# Nanobody edits against a plasmid-related protein

The target, a plasmid-related protein: MTMEDTLLQRFGPLLSIAQLASVLHRSPDGLRISLRATNEWSQRINKARLKIGRRVYFRTSQIAKALSDESLY

The starting nanobody: DVQLVESGGGLVQPGGSLRLSCAASGFTSSIVSMGWFRQAPGKEREFIGSIIEAGGVAFYAVSEKGRFTISRDNSKNTLYLQMNSLRPEDTAVYYCAAQSVDPGDNIKNYWGQGTLVTVSS

Predicted complex (target, then binder):
């Protein structure tokens, strides 16, 4: 079972910031701060970001891809 | 009250087709995603695919083989699953699922009761 399948089964196609923080073992406030940074990690996570109304969510499949793309060692 | 009602399940011969429907009603918050899962006897529930409102384009589980198509009627909050070339291993209860956002900034997950699809010769 892939990481993508596991996350989709557990959380569905969208993650709130609190749910994403749980996946990453971080506090929601800590995650918000990290996502403002301009480094490669935050840029990969922010590619999954989606704004619906005034609220920010993350596409689960793209989070799974970002977390699986260890990229470069 | 919030309801997701699946319909269209039944008995079908191998190689046949079925179209499942899921009607959503009673949501006071916006529905931000709708999708399909299934659970075969003795197996874990499996994601099939979903449509997220912001994009409107269906996406599918990596394991999906291109026999299923998800579409949505935007005017009626109705989601469809077109299943073609059905095989006995597609026998399962098929569940509609939806996500909405409540005023407390939480995603709420809703499930239908499921519709049984049996593929048998």
């Amino acid at each position: 079972m892939t990481m993508e399948d596991t996350l989709l089964q557990r959380f569905g196609p969208l993650l709130s910031i609190a749910q994403l923080a749980s996946v990453l073992h971080r506090s929601p406030d800590g995650l918000r701060i990290s996502l403002r940074a301009t480094n490669e990690w935050s840029q990969r996570i922010n590619k999954a970001r989606l704004k619906i109304g005034r609220r920010v969510y993350f596409r689960t499949s793209q989070i799974a891809k970002a977390l699986s793309d260890e990229s470069l060692y | 009250d919030v309801q997701l009602v699946e319909s269209g399940g039944g008995l079908v011969q191998p190689g046949g087709s079925l179209r499942l429907s899921c009607a959503a009603s009673g949501f006071t918050s916006s529905i931000v995603s709708m999708g399909w899962f299934r659970q075969a006897p003795g197996k874990e529930r499996e994601f099939i695919g979903s449509i997220i409102e912001a994009g409107g384009v269906a996406f599918y589980a990596v394991s999906e083989k291109g026999r299923f198509t998800i579409s949505r009627d935007n005017s009626k909050n109705t989601l469809y699953l077109q299943m073609n070339s059905l095989r006995p291993e597609d026998t399962a209860v098929y569940y509609c699922a939806a996500q909405s956002v409540d005023p407390g900034d939480n995603i709420k997950n809703y499930w239908g009761q499921g519709t049984l699809v049996t593929v048998s010769s």

The target site spans helical Leu8, Gln9 and Phe11, a loop carrying Pro13 and Leu14, and a region of strands and loop bearing Leu50, Ile52, Arg55 and Tyr57. Numbering is sequential along each chain and follows no antibody scheme. All structures and binding effects here come from a model, with nothing measured experimentally.

Each mutant is built on and compared with the incumbent, the best design so far.

## p.Asp102Glu and p.Pro103Glu

What do adjacent glutamates do in CDR3?

Prediction: The mutant ranks higher and becomes the incumbent. Both old residues form backbone hydrogen bonds to target Arg55, while neither glutamate holds a stable contact here. The contacts leave the gain unexplained, and neither edit can be credited alone.

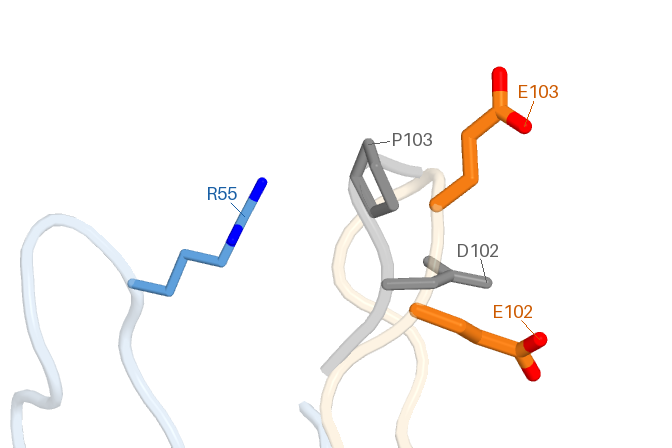
Edits p.Asp102Glu and p.Pro103Glu beside target Arg55, with old side chains gray, new ones orange and target residues blue. These views use one predicted model apiece and draw its polar contacts as dashes; the text goes by what most predictions agree on, which may be fewer bonds.

## p.Gln99Arg and p.Val101Ser

How do arginine and serine fare together in CDR3?

Prediction: Computed binding drops sharply. The incumbent's Gln99 hydrogen-bonds to the backbone of target Phe11 and Leu14, and its Val101 lies against target Arg55 and Tyr57. The mutant cannot be placed reliably, so its contacts are unknown.

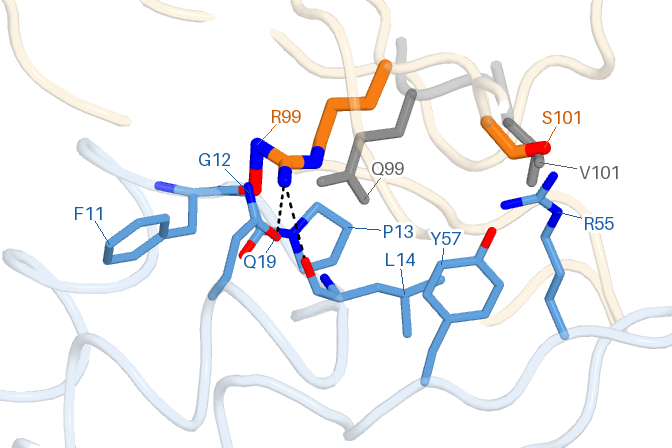
Edits p.Gln99Arg and p.Val101Ser with target Phe11, Leu14, Arg55 and Tyr57.

## p.Gln99Phe

What if binder position 99 becomes aromatic?

Prediction: This mutant ranks far lower. No dependable binding arrangement emerges. Phenylalanine's side chain cannot replace glutamine's hydrogen bonds to the target backbone, and its ring may crowd that loop.

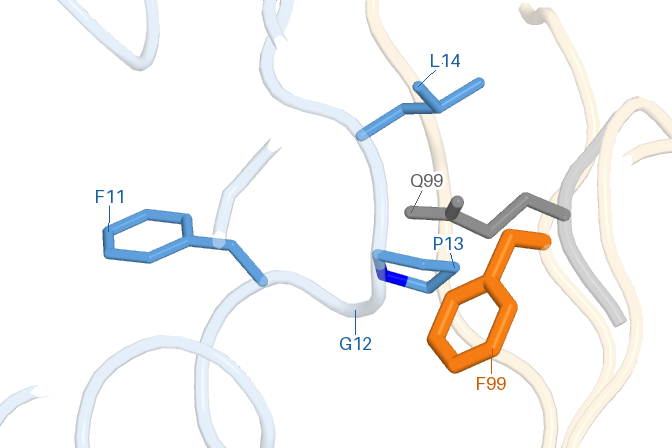
Edit p.Gln99Phe with target Phe11 through Leu14.

## p.Val32Trp and p.Ile52Phe

How do aromatic rings suit CDR1 and CDR2?

Prediction: The pair is predicted to weaken binding. Binder Val32 touches target Leu14 and Ile52, while binder Ile52 touches target Pro13 and Leu14. Larger side chains may not fit around Leu14, though the mutant's placement is uncertain.

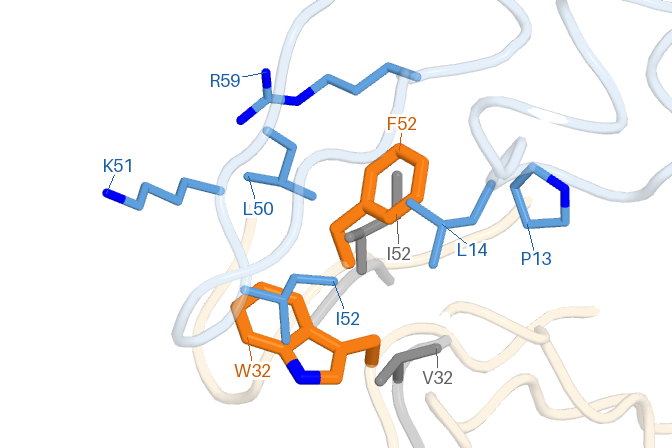
Edits p.Val32Trp and p.Ile52Phe with target Pro13, Leu14 and Ile52.

## p.Ile107Pro

What does proline do at CDR3 position 107?

Prediction: Computed binding goes down. Binder Ile107 rests against target Leu14, Leu15 and Tyr57, of which proline keeps only Tyr57. New contacts, including a hydrogen bond from binder Asn106 to target Ser16, apparently fail to compensate.

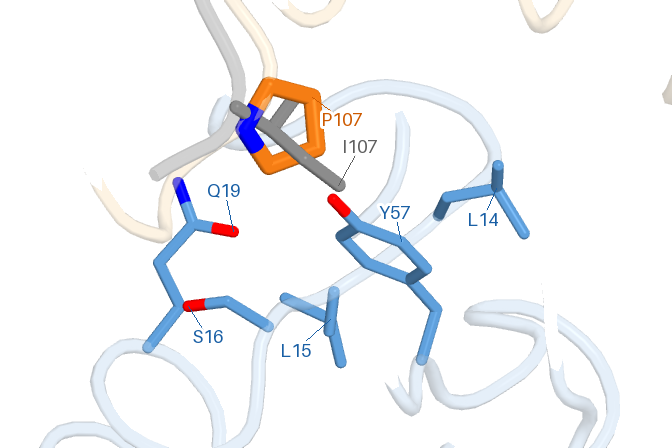
Edit p.Ile107Pro with target Leu14, Leu15 and Tyr57.

## p.Gly55Ile

What happens when a CDR2 glycine gains a side chain?

Prediction: The mutant is predicted to bind far better and is the new incumbent. Glycine makes no lasting contact, whereas isoleucine reaches target Leu50. Covering that nonpolar surface may help, although binder Phe37 and Phe59 also shift their contacts on the target helix.

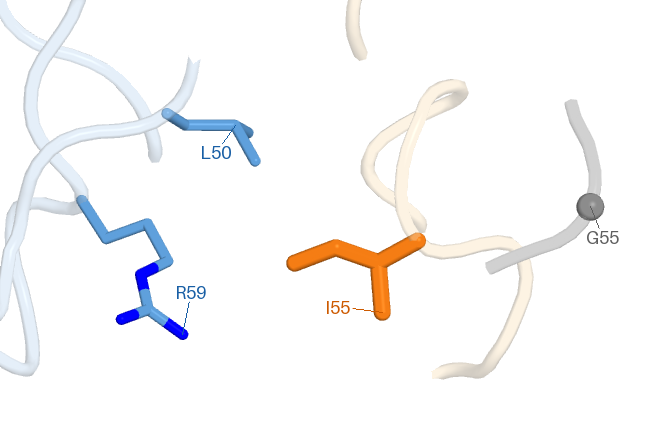
Edit p.Gly55Ile with target Leu50 and Arg59, the old binder overlaid on the new pose.

## p.Gln99Arg

How does arginine at binder position 99 fare as a single edit?

Prediction: By the model, this mutant is much less likely to bind. It has no trustworthy pose. Arginine can donate hydrogen bonds, but probably cannot match the geometry of glutamine's shorter, neutral side chain against the target backbone.

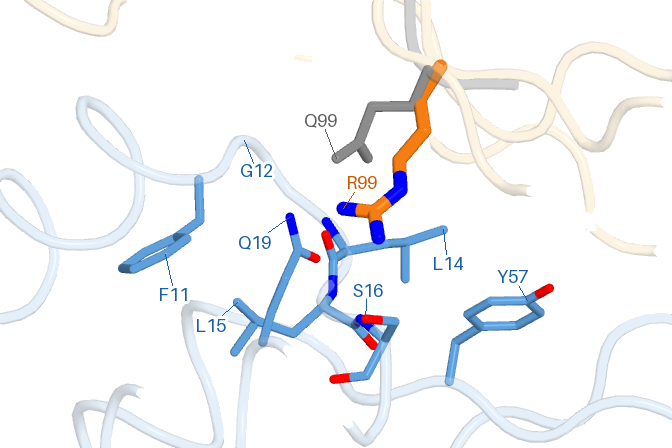
Edit p.Gln99Arg overlaid on the earlier pose, with target Phe11, Gly12 and Leu14.

## p.Ile107Pro with Ile55 present

What does this proline do in the current incumbent?

Prediction: It ranks far lower. Again proline retains target Tyr57 and loses Leu14 and Leu15. Seeing this in both backgrounds suggests that isoleucine's reach from strand to loop matters.

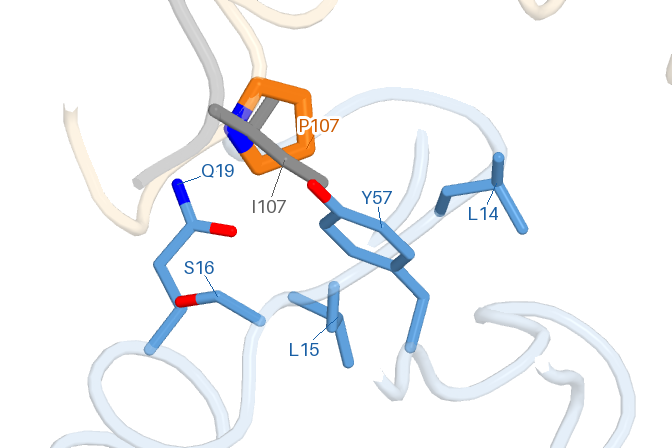
Edit p.Ile107Pro beside target Leu14, Leu15 and Tyr57.

## p.Val101Thr

What follows from swapping a methyl group for a hydroxyl in CDR3?

Prediction: Computed binding goes up, and the edit is carried forward. Valine touches only target Tyr57 in the incumbent; threonine also meets Arg55, and binder Asn106 gains a backbone hydrogen bond to Tyr57. A similar shape with more polarity may suit this spot. The gain comes despite losses, including binder Ile55's contact with target Leu50 and binder Asp105's salt bridge to target Arg55.

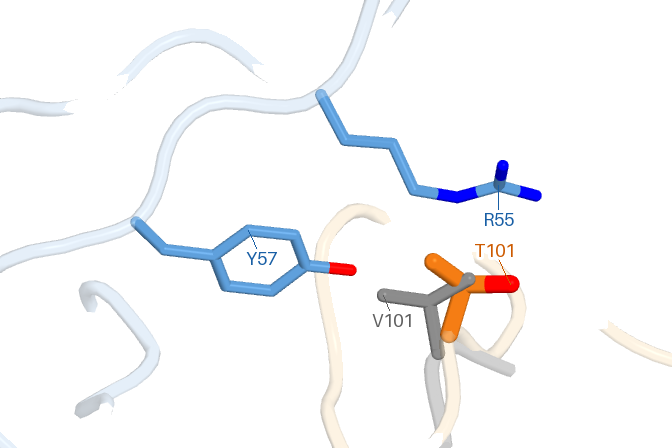
Edit p.Val101Thr with target Arg55 and Tyr57.

## p.Asn109Ile

How does a nonpolar residue fare late in CDR3?

Prediction: The mutant is predicted to bind worse. Asparagine only grazes target Phe11, and isoleucine merely brushes Phe11 and Gly12. Such faint contacts do not explain the decline.

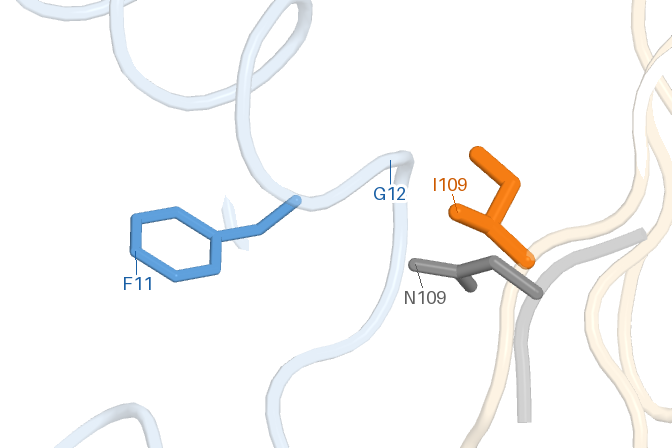
Edit p.Asn109Ile with target Phe11 and Gly12.

## p.Val32Gly

What if CDR1 position 32 has no side chain?

Prediction: The edit lowers computed binding. Valine sits against target Leu14 and Ile52, while glycine hardly reaches Leu14. This probably leaves a hydrophobic patch poorly covered.

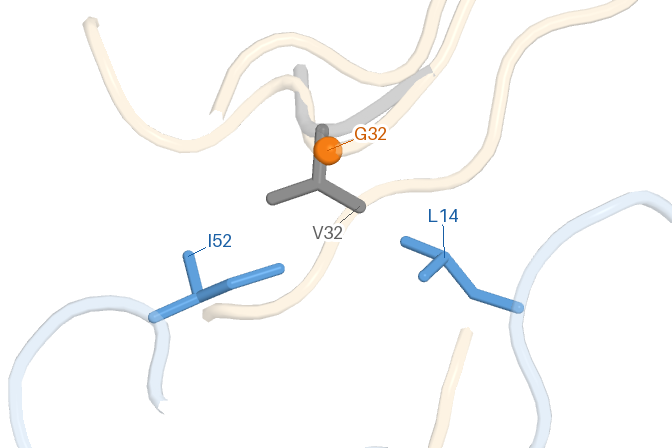
Edit p.Val32Gly with target Leu14 and Ile52.

## p.Val32Trp and p.Ala54Tyr

What does a CDR1 tryptophan do alongside a CDR2 tyrosine?

Prediction: Binding is predicted to weaken greatly. The incumbent's Val32 meets target Leu14 and Ile52, and its Ala54 meets target Leu50; the mutant's contacts are unresolved. Crowding is plausible, but neither edit is tested alone.

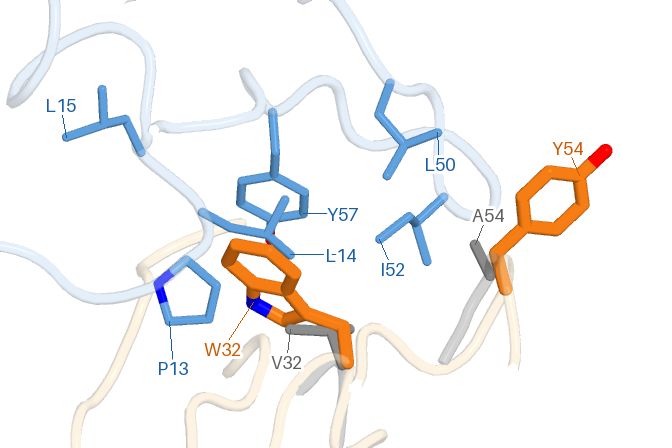
Edits p.Val32Trp and p.Ala54Tyr overlaid on the earlier pose, with target Leu14, Leu50 and Ile52.

## p.Ile107Tyr

How does tyrosine compare with isoleucine at binder position 107?

Prediction: The mutant ranks far below the incumbent. Isoleucine contacts target Leu14 and Tyr57, and with tyrosine the model finds no convincing placement. The broad ring may be too large for this space.

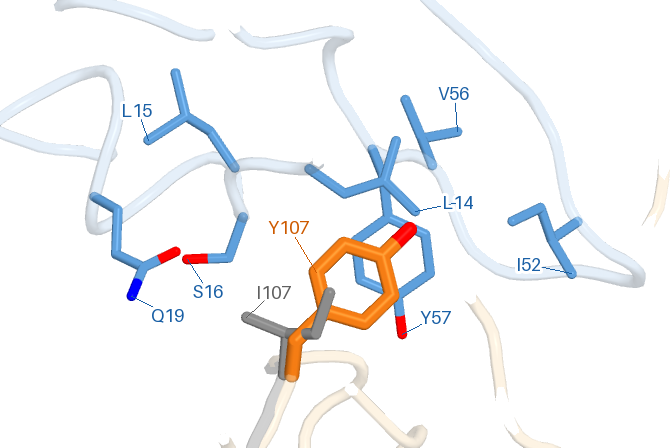
Edit p.Ile107Tyr overlaid on the earlier pose, with target Leu14 and Tyr57.

## p.Asp105Ser and p.Ile107Val

What comes of shortening two CDR3 side chains?

Prediction: Computed binding falls steeply. In the incumbent, binder Asp105 lies against target Arg55, and binder Ile107 against target Leu14 and Tyr57. Trimming may loosen either contact, but the mutant's pose is unreliable and the effects cannot be separated.

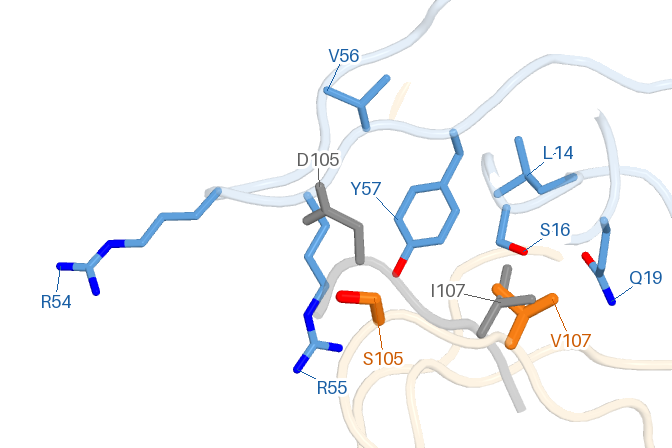
Edits p.Asp105Ser and p.Ile107Val with target Leu14, Arg55 and Tyr57.

## p.Thr101Ile

What if CDR3 position 101 becomes larger and nonpolar?

Prediction: The model finds this mutant less likely to bind. Isoleucine keeps target Tyr57 but trades target Arg55 for Ile52. Binder Glu102 and Asn106 lose backbone hydrogen bonds, which may outweigh gains such as binder Asp105's restored salt bridge.

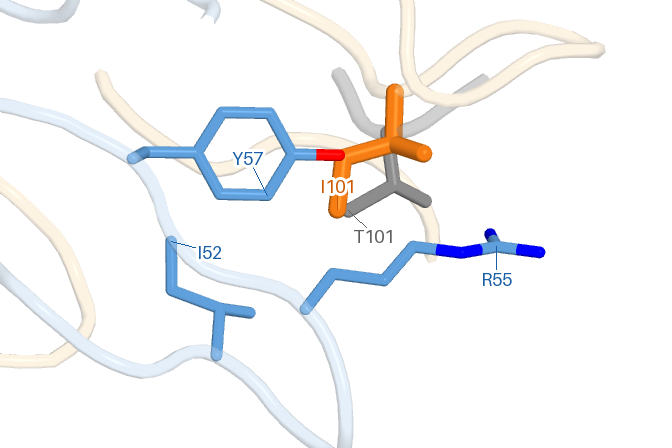
Edit p.Thr101Ile with target Ile52, Arg55 and Tyr57.

## p.Ser50Ile

How does a branched side chain suit CDR2 position 50?

Prediction: It is predicted to bind far worse. Serine nestles against target Pro13, whereas the mutant has no well-defined placement. There may be room only for a small residue.

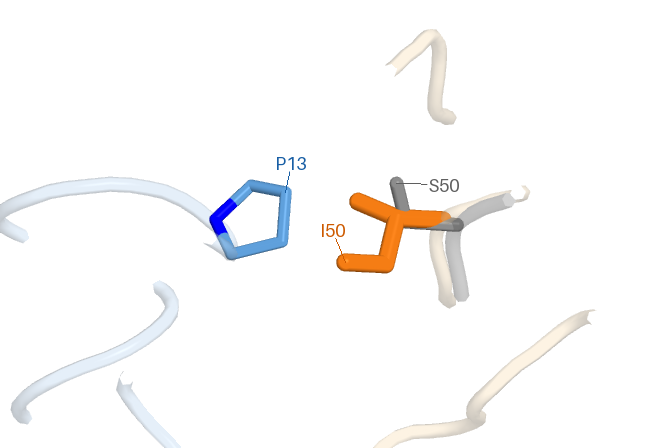
Edit p.Ser50Ile overlaid on the earlier pose, with target Pro13.

## The design with p.Gly55Ile, p.Val101Thr, p.Asp102Glu and p.Pro103Glu

The best design of the series ranks far higher than the start: DVQLVESGGGLVQPGGSLRLSCAASGFTSSIVSMGWFRQAPGKEREFIGSIIEAIGVAFYAVSEKGRFTISRDNSKNTLYLQMNSLRPEDTAVYYCAAQSTEEGDNIKNYWGQGTLVTVSS

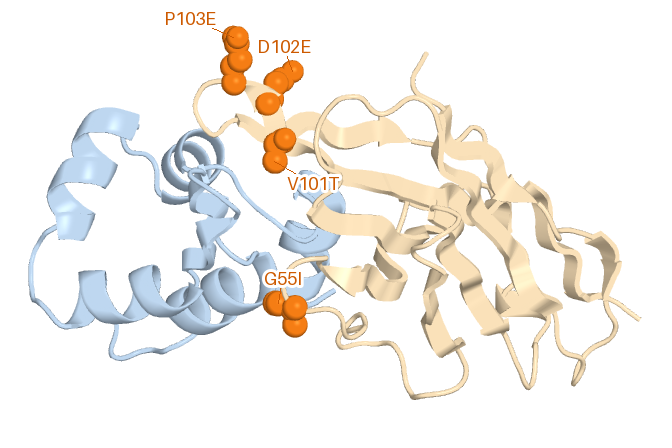
The final complex, with the target pale blue, the binder pale orange and side chains that differ from the start as orange spheres.

## What this target wants

The predictions favor a close fit around target Pro13 and Leu14. On the binder, that means Gln99 for hydrogen bonds to the target backbone, a small Ser50, and medium-sized hydrophobic residues at Val32, Ile52 and Ile107. Binder Phe37, Phe47 and Phe59 cover target Leu8 and Gln9, though no mutant tests them.

Beside target Arg55 and Tyr57, the model prefers threonine to valine or isoleucine at binder position 101, and favors the glutamates at 102 and 103 as a pair. It also strongly prefers isoleucine to glycine at binder position 55, although the contact with target Leu50 does not persist there.

The predictions argue against arginine or phenylalanine at binder position 99, proline or tyrosine at 107, glycine at 32, and isoleucine at 50 or 109. Aromatic residues at 32 with 52 or 54, and shorter ones at 105 with 107, are disfavored as combinations.